# Fitting an antibody Fv to a lysine-rich nucleotidyltransferase surface

How does a binder grip a surface crowded with positive charge? This mostly helical site, on a nucleotidyltransferase from unclassified Elusimicrobiota, mixes lysines and an arginine with a glutamate and some hydrophobic residues. Its basic side chains are flexible and well hydrated, so a binder must repay them for the motion and water they give up.

Target sequence: MDRLKIRLEESKKACKTFLDALNVKDPTTLERDGTIQRFEYTFETVWKTVQLYLTEVESLPANSPKGVFRALGESGILSASETIQALAMADDRNRTVHTYIEAVAAQIYSQLKEYSVLLSEIIRRISKKSSKV

Starting Fv: VH: EVQLQESGPSLVKPSQTLSLTCSVTGDSITDGDWSWIRKFPGNKLEYMGYINLFGITHYHPSLKSRISITRDTSKNQYYLQLNSVTTEDTATYYCASTDKFVWGAGTTVTVSS VL: DIVLTQSPATLSVTPGDSVSLSCRASQSVERFLHWYQQKSHESPRLLIKYASKLASGIPSRFSGSGSGTDFTLSINSVETEDFGMYFCQQDDKDPYTFGGGTKLEIK

Modelled complex:
Amino acid sequence: MDRLKIRLEESKKACKTFLDALNVKDPTTLERDGTIQRFEYTFETVWKTVQLYLTEVESLPANSPKGVFRALGESGILSASETIQALAMADDRNRTVHTYIEAVAAQIYSQLKEYSVLLSEIIRRISKKSSKV
Amino acid sequence: EVQLQESGPSLVKPSQTLSLTCSVTGDSITDGDWSWIRKFPGNKLEYMGYINLFGITHYHPSLKSRISITRDTSKNQYYLQLNSVTTEDTATYYCASTDKFVWGAGTTVTVSS
Amino acid sequence: DIVLTQSPATLSVTPGDSVSLSCRASQSVERFLHWYQQKSHESPRLLIKYASKLASGIPSRFSGSGSGTDFTLSINSVETEDFGMYFCQQDDKDPYTFGGGTKLEIK
Repeated sequence: MDRLKIRLEESKKACKTFLDALNVKDPTTLERDGTIQRFEYTFETVWKTVQLYLTEVESLPANSPKGVFRALGESGILSASETIQALAMADDRNRTVHTYIEAVAAQIYSQLKEYSVLLSEIIRRISKKSSKV
Repeated sequence: EVQLQESGPSLVKPSQTLSLTCSVTGDSITDGDWSWIRKFPGNKLEYMGYINLFGITHYHPSLKSRISITRDTSKNQYYLQLNSVTTEDTATYYCASTDKFVWGAGTTVTVSS
Repeated sequence: DIVLTQSPATLSVTPGDSVSLSCRASQSVERFLHWYQQKSHESPRLLIKYASKLASGIPSRFSGSGSGTDFTLSINSVETEDFGMYFCQQDDKDPYTFGGGTKLEIK
């Protein structure tokens, strides 16, 4: 629980910085690439925090990003449509290795507001449920 | 100690937009969920919606087409905008943080010609 | 949407009576059910949070129980200041909702 609490706080900070980057109007290429990098970091931080949550709170081990998102769907924390969205987000996370290609970078960037909302909601929901006090 | 205070008009004409401000002291609105709740004549309460710590909004489905909740973190204020009001929107409006269990005093808004 | 059904709608009692107010949810809200009191021209006052935890400054004659879909607010030995409206509220699932209320009135 103490470790999970620390990971949740790290995830909240990551989500806040990612959302802040997305508020930049008319981003330069450097600003866009930086926002994609924040997506990568935030995604990794969140799914590992979810993995810890599933182990400690739900007793549902999962060993991959898609595994944790499917488990959130099965537990009812994500709706069916949100689960589909999370799986698509995991695919785009894997495609970030190709953002040296302008078309790939632009396509991924166009999805990032939607993904930032989803990642933030995941952290809010599991934070609330882990606060059993 | 967290305190919330509503401000805005007490009378709005039908078809206009109702705009209210909540001023928050004692905590940052970037911490927690910040809500608008209303009580109708007849003592029915409706949770209209909230803006969360990330600035993401959640609205009651019946209001989704005409409600907007926004914030200004530099002023530590958040806002309600309700478009196209009718007499059925006459209520006492509260700002609240239900995750901190804190409420404003409420402001009565009458929608009438 | 989670519907919270409060019963009875009105409860008439004499000071000193002990009473129980019911709140039933249309689907589980786990422990994310809170109880408020509201008197005329006042803001709602938190009594019980998370189904069973007494709020700060609330007299111990108030207690809450239940989880999932079936919740109870109990008042042991009602006092004259306890008359008013009582609402349950859930914040487990969006949209957050209130019950229709129970009016506690003097017999």

Binder residues are marked HC (heavy chain) or LC (light chain) and numbered sequentially along each chain, while unmarked residues are the target's. Every structure, and every verdict on whether a swap helps, hurts or preserves binding, is computed rather than measured.

## Round 1: HC Asn52 to Thr

HC Asn52 hydrogen-bonds to Glu121 and rests against Arg124. Following the swap to Thr, predicted binding is greatly enhanced, and this becomes the best design so far.

Threonine keeps the Arg124 contact without the hydrogen bond, and neighboring HC Leu53 now reaches Lys12. The branched side chain may settle the loop in a more useful shape.

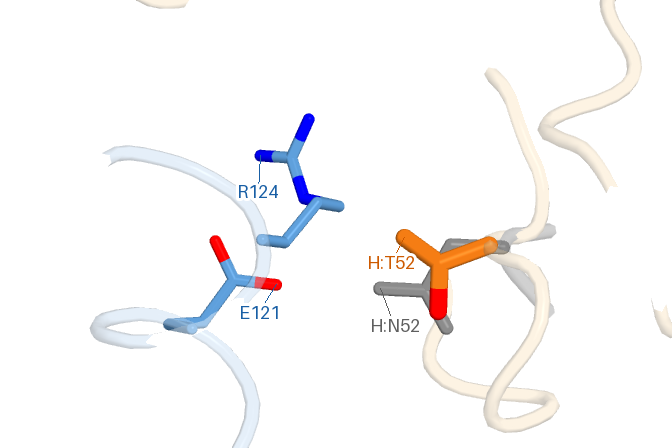
HC Asn52 to Thr near Glu121 and Arg124, with the old side chain gray, the new one orange and target residues blue. Here and below, any dashes link polar atoms that lie close in one sampled model; the text counts only contacts that most of the models share.

## Round 2: HC Asp33 to Glu, LC Phe32 to Ile

HC Asp33 forms a salt bridge with Arg124, while LC Phe32 lies against Lys128, Lys129 and Lys132. The Glu and Ile variant roughly keeps its predicted affinity, and neither swap is adopted.

The longer glutamate bridges both Arg124 and Lys128, isoleucine touches only Lys128, and HC Leu53 trades Arg124 for Lys16. Gains and losses may cancel.

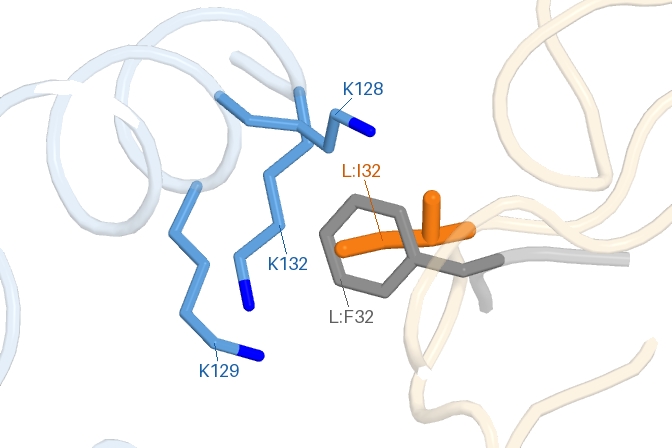
LC Phe32 to Ile, with Lys128, Lys129 and Lys132.

## Round 3: HC Tyr50 to Trp

HC Tyr50 leans on Arg124 and hydrogen-bonds to it. When you put Trp here, predicted affinity falls sharply, so tyrosine stays.

The complex cannot be modelled reliably, leaving the new contacts unknown. The larger ring plausibly crowds the space around Arg124.

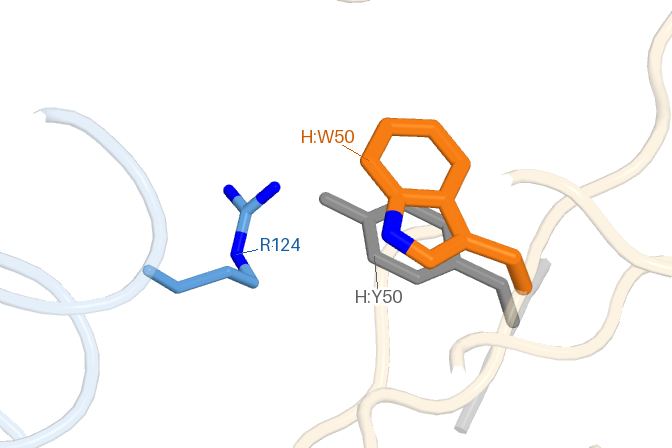
HC Tyr50 to Trp, with Arg124.

## Round 4: LC Asp91 to Ala

LC Asp91 holds Lys128 through a salt bridge and a backbone hydrogen bond. The binder with Ala is a weaker predicted hit than the best design so far and is set aside.

The backbone bond survives, but Lys128 loses both the salt bridge and its hydrogen bond with LC Tyr96. The carboxylate probably positions this lysine as well as offsetting its charge.

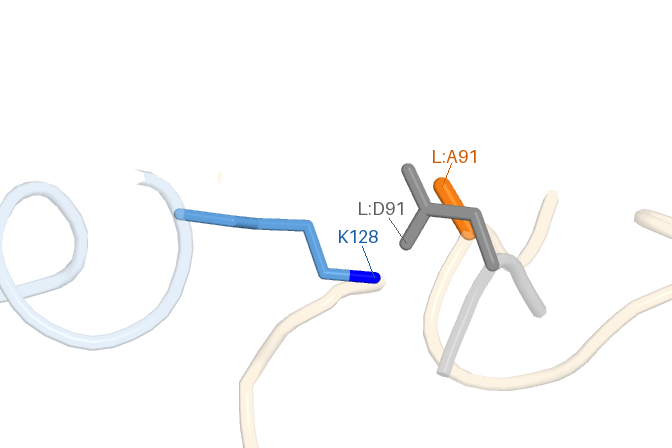
LC Asp91 to Ala, with Lys128.

## Round 5: LC Phe32 to Gln, LC Tyr96 to Trp

LC Phe32 contacts Lys128, Lys129 and Lys132, and LC Tyr96 hydrogen-bonds to Lys128. Following the swaps to Gln and Trp, computed binding is greatly reduced, and both are dropped.

No dependable structure emerges. Either swap could disturb the surroundings of Lys128, and this round cannot separate them.

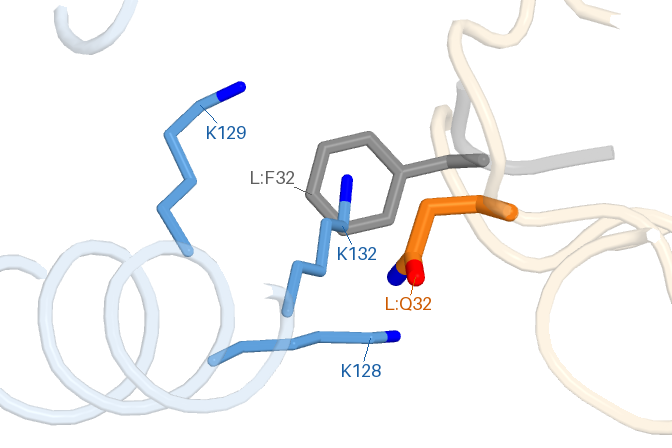
LC Phe32 to Gln, with Lys128, Lys129 and Lys132.

## Round 6: HC Tyr50 to His, HC Leu53 to Asn

HC Tyr50 touches and hydrogen-bonds to Arg124, while HC Leu53 sits against Lys12 and Arg124. The His and Asn variant loses much of its predicted affinity and is discarded.

Its placement on the target is uncertain, so contacts cannot explain the loss or assign it to either swap.

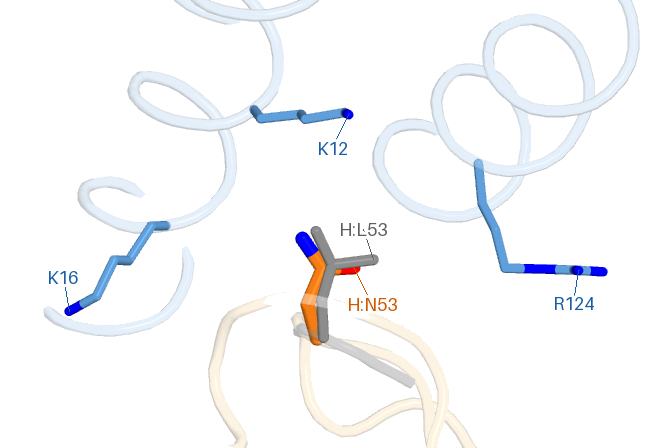
HC Leu53 to Asn, with Lys12, Lys16 and Arg124.

## Round 7: HC Leu53 to Glu, LC Phe32 to Tyr

Both old residues offer nonpolar contact, HC Leu53 to Lys12 and Arg124, and LC Phe32 to Lys128, Lys129 and Lys132. When you put in Glu and Tyr, predicted affinity rises, and both carry forward.

Glutamate lies along Lys12 and Lys16 and forms salt bridges with both. Tyrosine retains Lys128 and Lys129. The new charge pairs are a plausible source of the gain, though neither swap is tested alone.

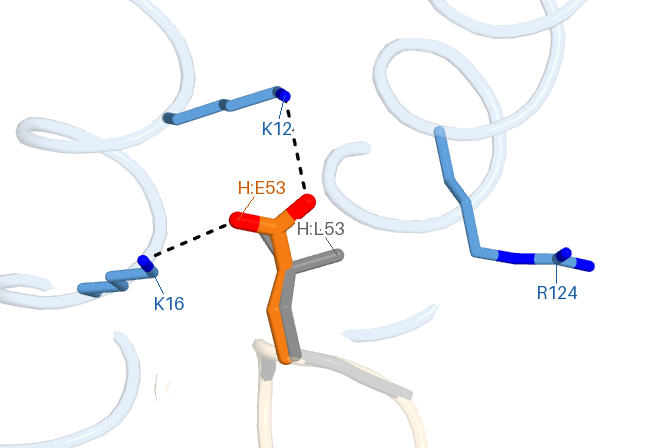
HC Leu53 to Glu, with Lys12, Lys16 and Arg124.

## Round 8: HC Glu53 to Asp

HC Glu53 pairs with Lys12 and Lys16. The binder with Asp is a far weaker predicted hit than the best design so far, so glutamate stays.

Aspartate finds no lasting partner on the target, and the backbone of HC Thr30 loses its hydrogen bond to Lys16. The charge is unchanged but the side chain is one methylene shorter, which suggests that reach matters.

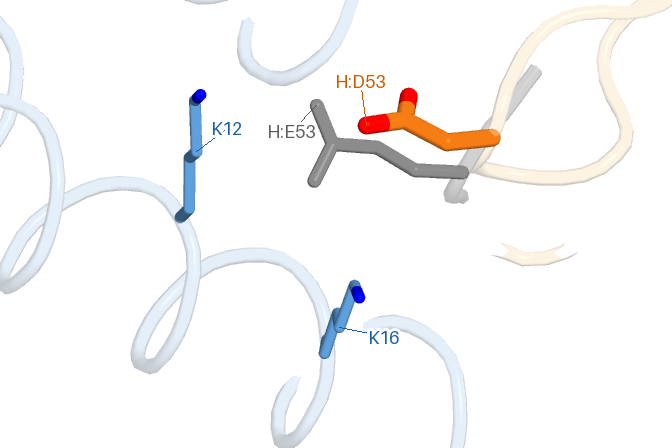
HC Glu53 to Asp, with Lys12 and Lys16.

## Round 9: HC Tyr50 to Phe, LC Tyr32 to Asn

HC Tyr50 hydrogen-bonds to Arg124, and LC Tyr32 rests on Lys128 and Lys129. Following the swaps to Phe and Asn, modelled binding is reduced, and neither is kept.

Phenylalanine touches Arg124 without the hydrogen bond. Asparagine leaves both lysines and hydrogen-bonds to Lys132. The cost could come from a wholly nonpolar ring beside the arginine, from lost lysine packing, or from both.

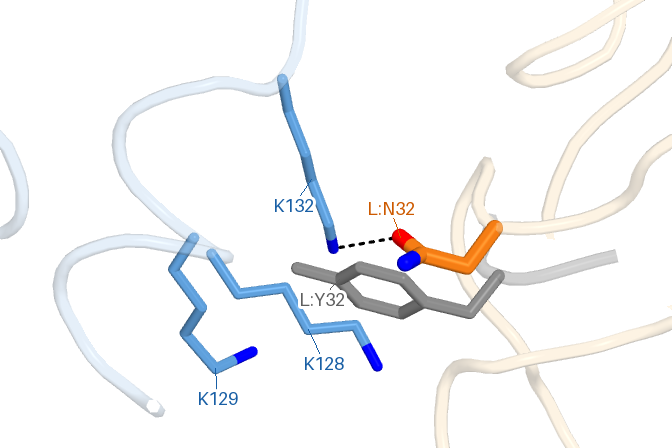
LC Tyr32 to Asn, with Lys128, Lys129 and Lys132.

## Round 10: HC Tyr50 to Arg, LC Tyr32 to Lys

HC Tyr50 again starts against Arg124, and LC Tyr32 against Lys128 and Lys129. The Arg and Lys variant suffers a large loss of predicted affinity and is dropped.

There is no trustworthy bound structure to inspect, but repulsion is a reasonable guess, since both swaps add positive charge beside basic residues.

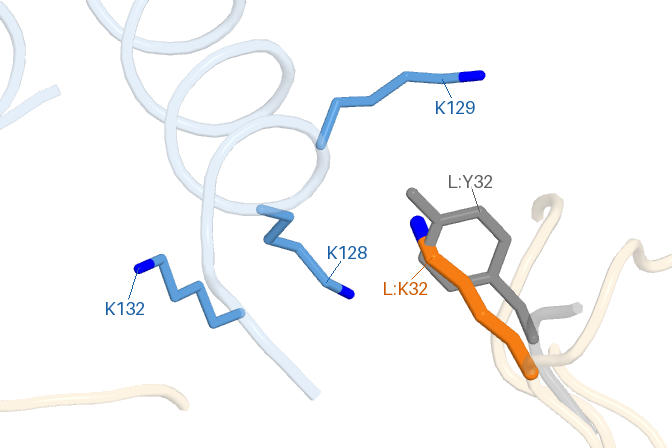
LC Tyr32 to Lys, with Lys128, Lys129 and Lys132.

## Round 11: LC Tyr96 to Trp

In the best design so far, LC Tyr96 only grazes Arg124 and Lys128. When you put in Trp alone, predicted affinity falls steeply, so tyrosine remains.

Tryptophan brushes the same residues, so the contacts do not explain the drop. This swap may also account for much of the loss in round 5.

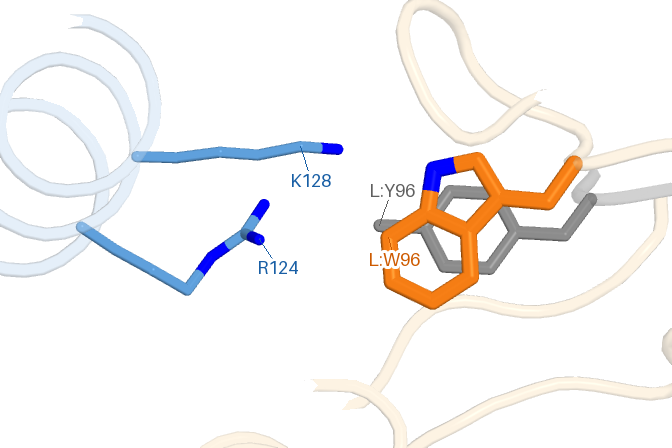
LC Tyr96 to Trp, with Arg124 and Lys128.

## Round 12: LC Tyr32 to Phe, LC Lys53 to Arg

LC Tyr32 contacts Lys128 and Lys129, and LC Lys53 touches Val133. The binder with Phe and Arg is predicted to be a comparable hit to the best design so far, which stays unchanged.

Phenylalanine adds contact with Lys132, while arginine exchanges Val133 for a hydrogen bond to the Ser131 backbone. Unless the swaps offset each other, the hydroxyl of LC Tyr32 seems to matter little.

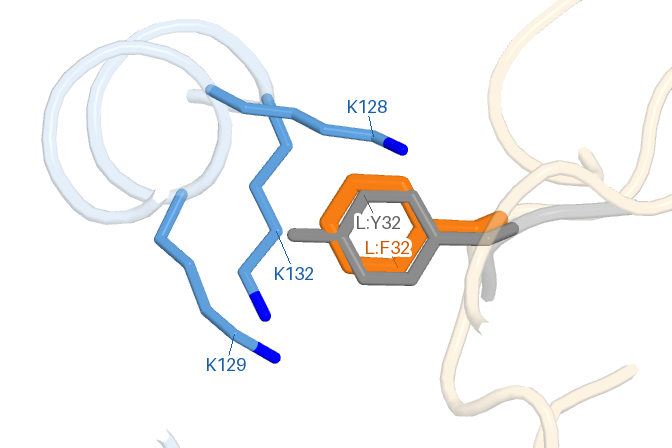
LC Tyr32 to Phe, with Lys128, Lys129 and Lys132.

## Round 13: HC Tyr50 to Asn

HC Tyr50 still supplies packing and a hydrogen bond to Arg124. Following the swap to Asn, predicted binding is greatly enhanced, and the swap is kept.

Asparagine itself hardly meets Arg124. However, HC Phe54 now presses against that arginine and LC Asp94 forms a salt bridge with it, despite coming near the like-charged Glu121. A smaller polar residue may free Arg124 to settle among better partners.

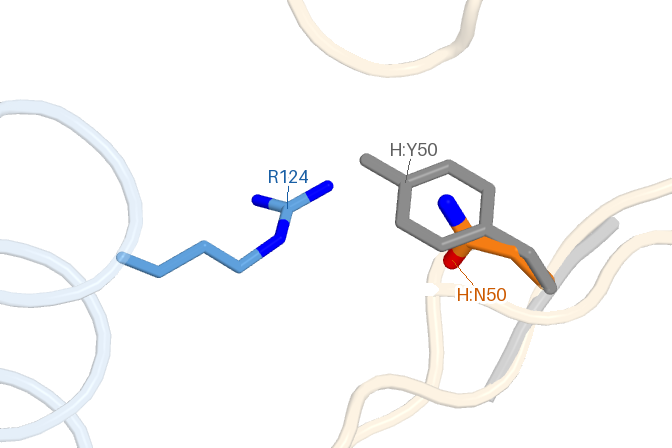
HC Tyr50 to Asn, with Arg124.

## Round 14: HC Asp33 to Ala

HC Asp33 makes a salt bridge with Arg124. The Ala variant loses predicted affinity, so aspartate is retained.

Alanine scarcely reaches Arg124, and HC Glu53 loses its packing against Lys12 and its salt bridges to Lys12 and Lys16. One charge pair may therefore help align other parts of the interface.

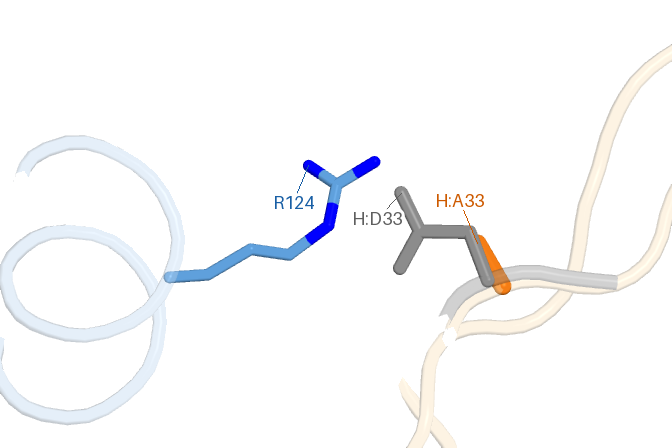
HC Asp33 to Ala, with Arg124.

## The resulting design

The best design overall comes from round 13 and combines HC Tyr50 to Asn, HC Asn52 to Thr, HC Leu53 to Glu and LC Phe32 to Tyr. It is predicted to bind far better than the start, with a confidently modelled interface.

Final Fv: VH: EVQLQESGPSLVKPSQTLSLTCSVTGDSITDGDWSWIRKFPGNKLEYMGNITEFGITHYHPSLKSRISITRDTSKNQYYLQLNSVTTEDTATYYCASTDKFVWGAGTTVTVSS VL: DIVLTQSPATLSVTPGDSVSLSCRASQSVERYLHWYQQKSHESPRLLIKYASKLASGIPSRFSGSGSGTDFTLSINSVETEDFGMYFCQQDDKDPYTFGGGTKLEIK

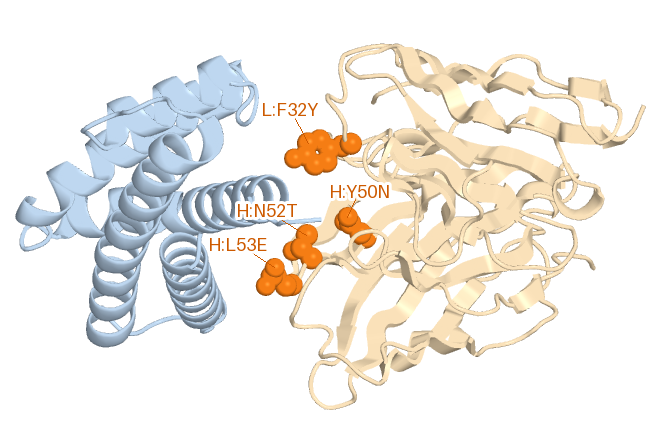
The final complex, with the target pale blue, the binder pale orange and side chains that differ from the start as orange spheres.

## What this target wants

The predictions favor acidic side chains that can reach the target's basic ones. HC Asp33 and LC Asp94 pair with Arg124, LC Glu30 and LC Asp92 pair with Lys129, and LC Asp91 beats alanine beside Lys128. At HC position 53, Lys12 and Lys16 appear to need the length of glutamate.

Aromatic rings supply packing in the models: HC Phe54 spans a patch that includes Cys15 and Leu19, and Tyr or Phe at LC position 32 covers Lys128 and Lys129. Near Arg124, the predictions prefer compact HC Asn50 and HC Thr52, even at the price of direct hydrogen bonds.

They argue against tryptophan at HC position 50 or LC position 96, against trimming the acids at HC 33, HC 53 or LC 91, and, on the evidence of one paired swap, against adding positive charge beside this basic surface.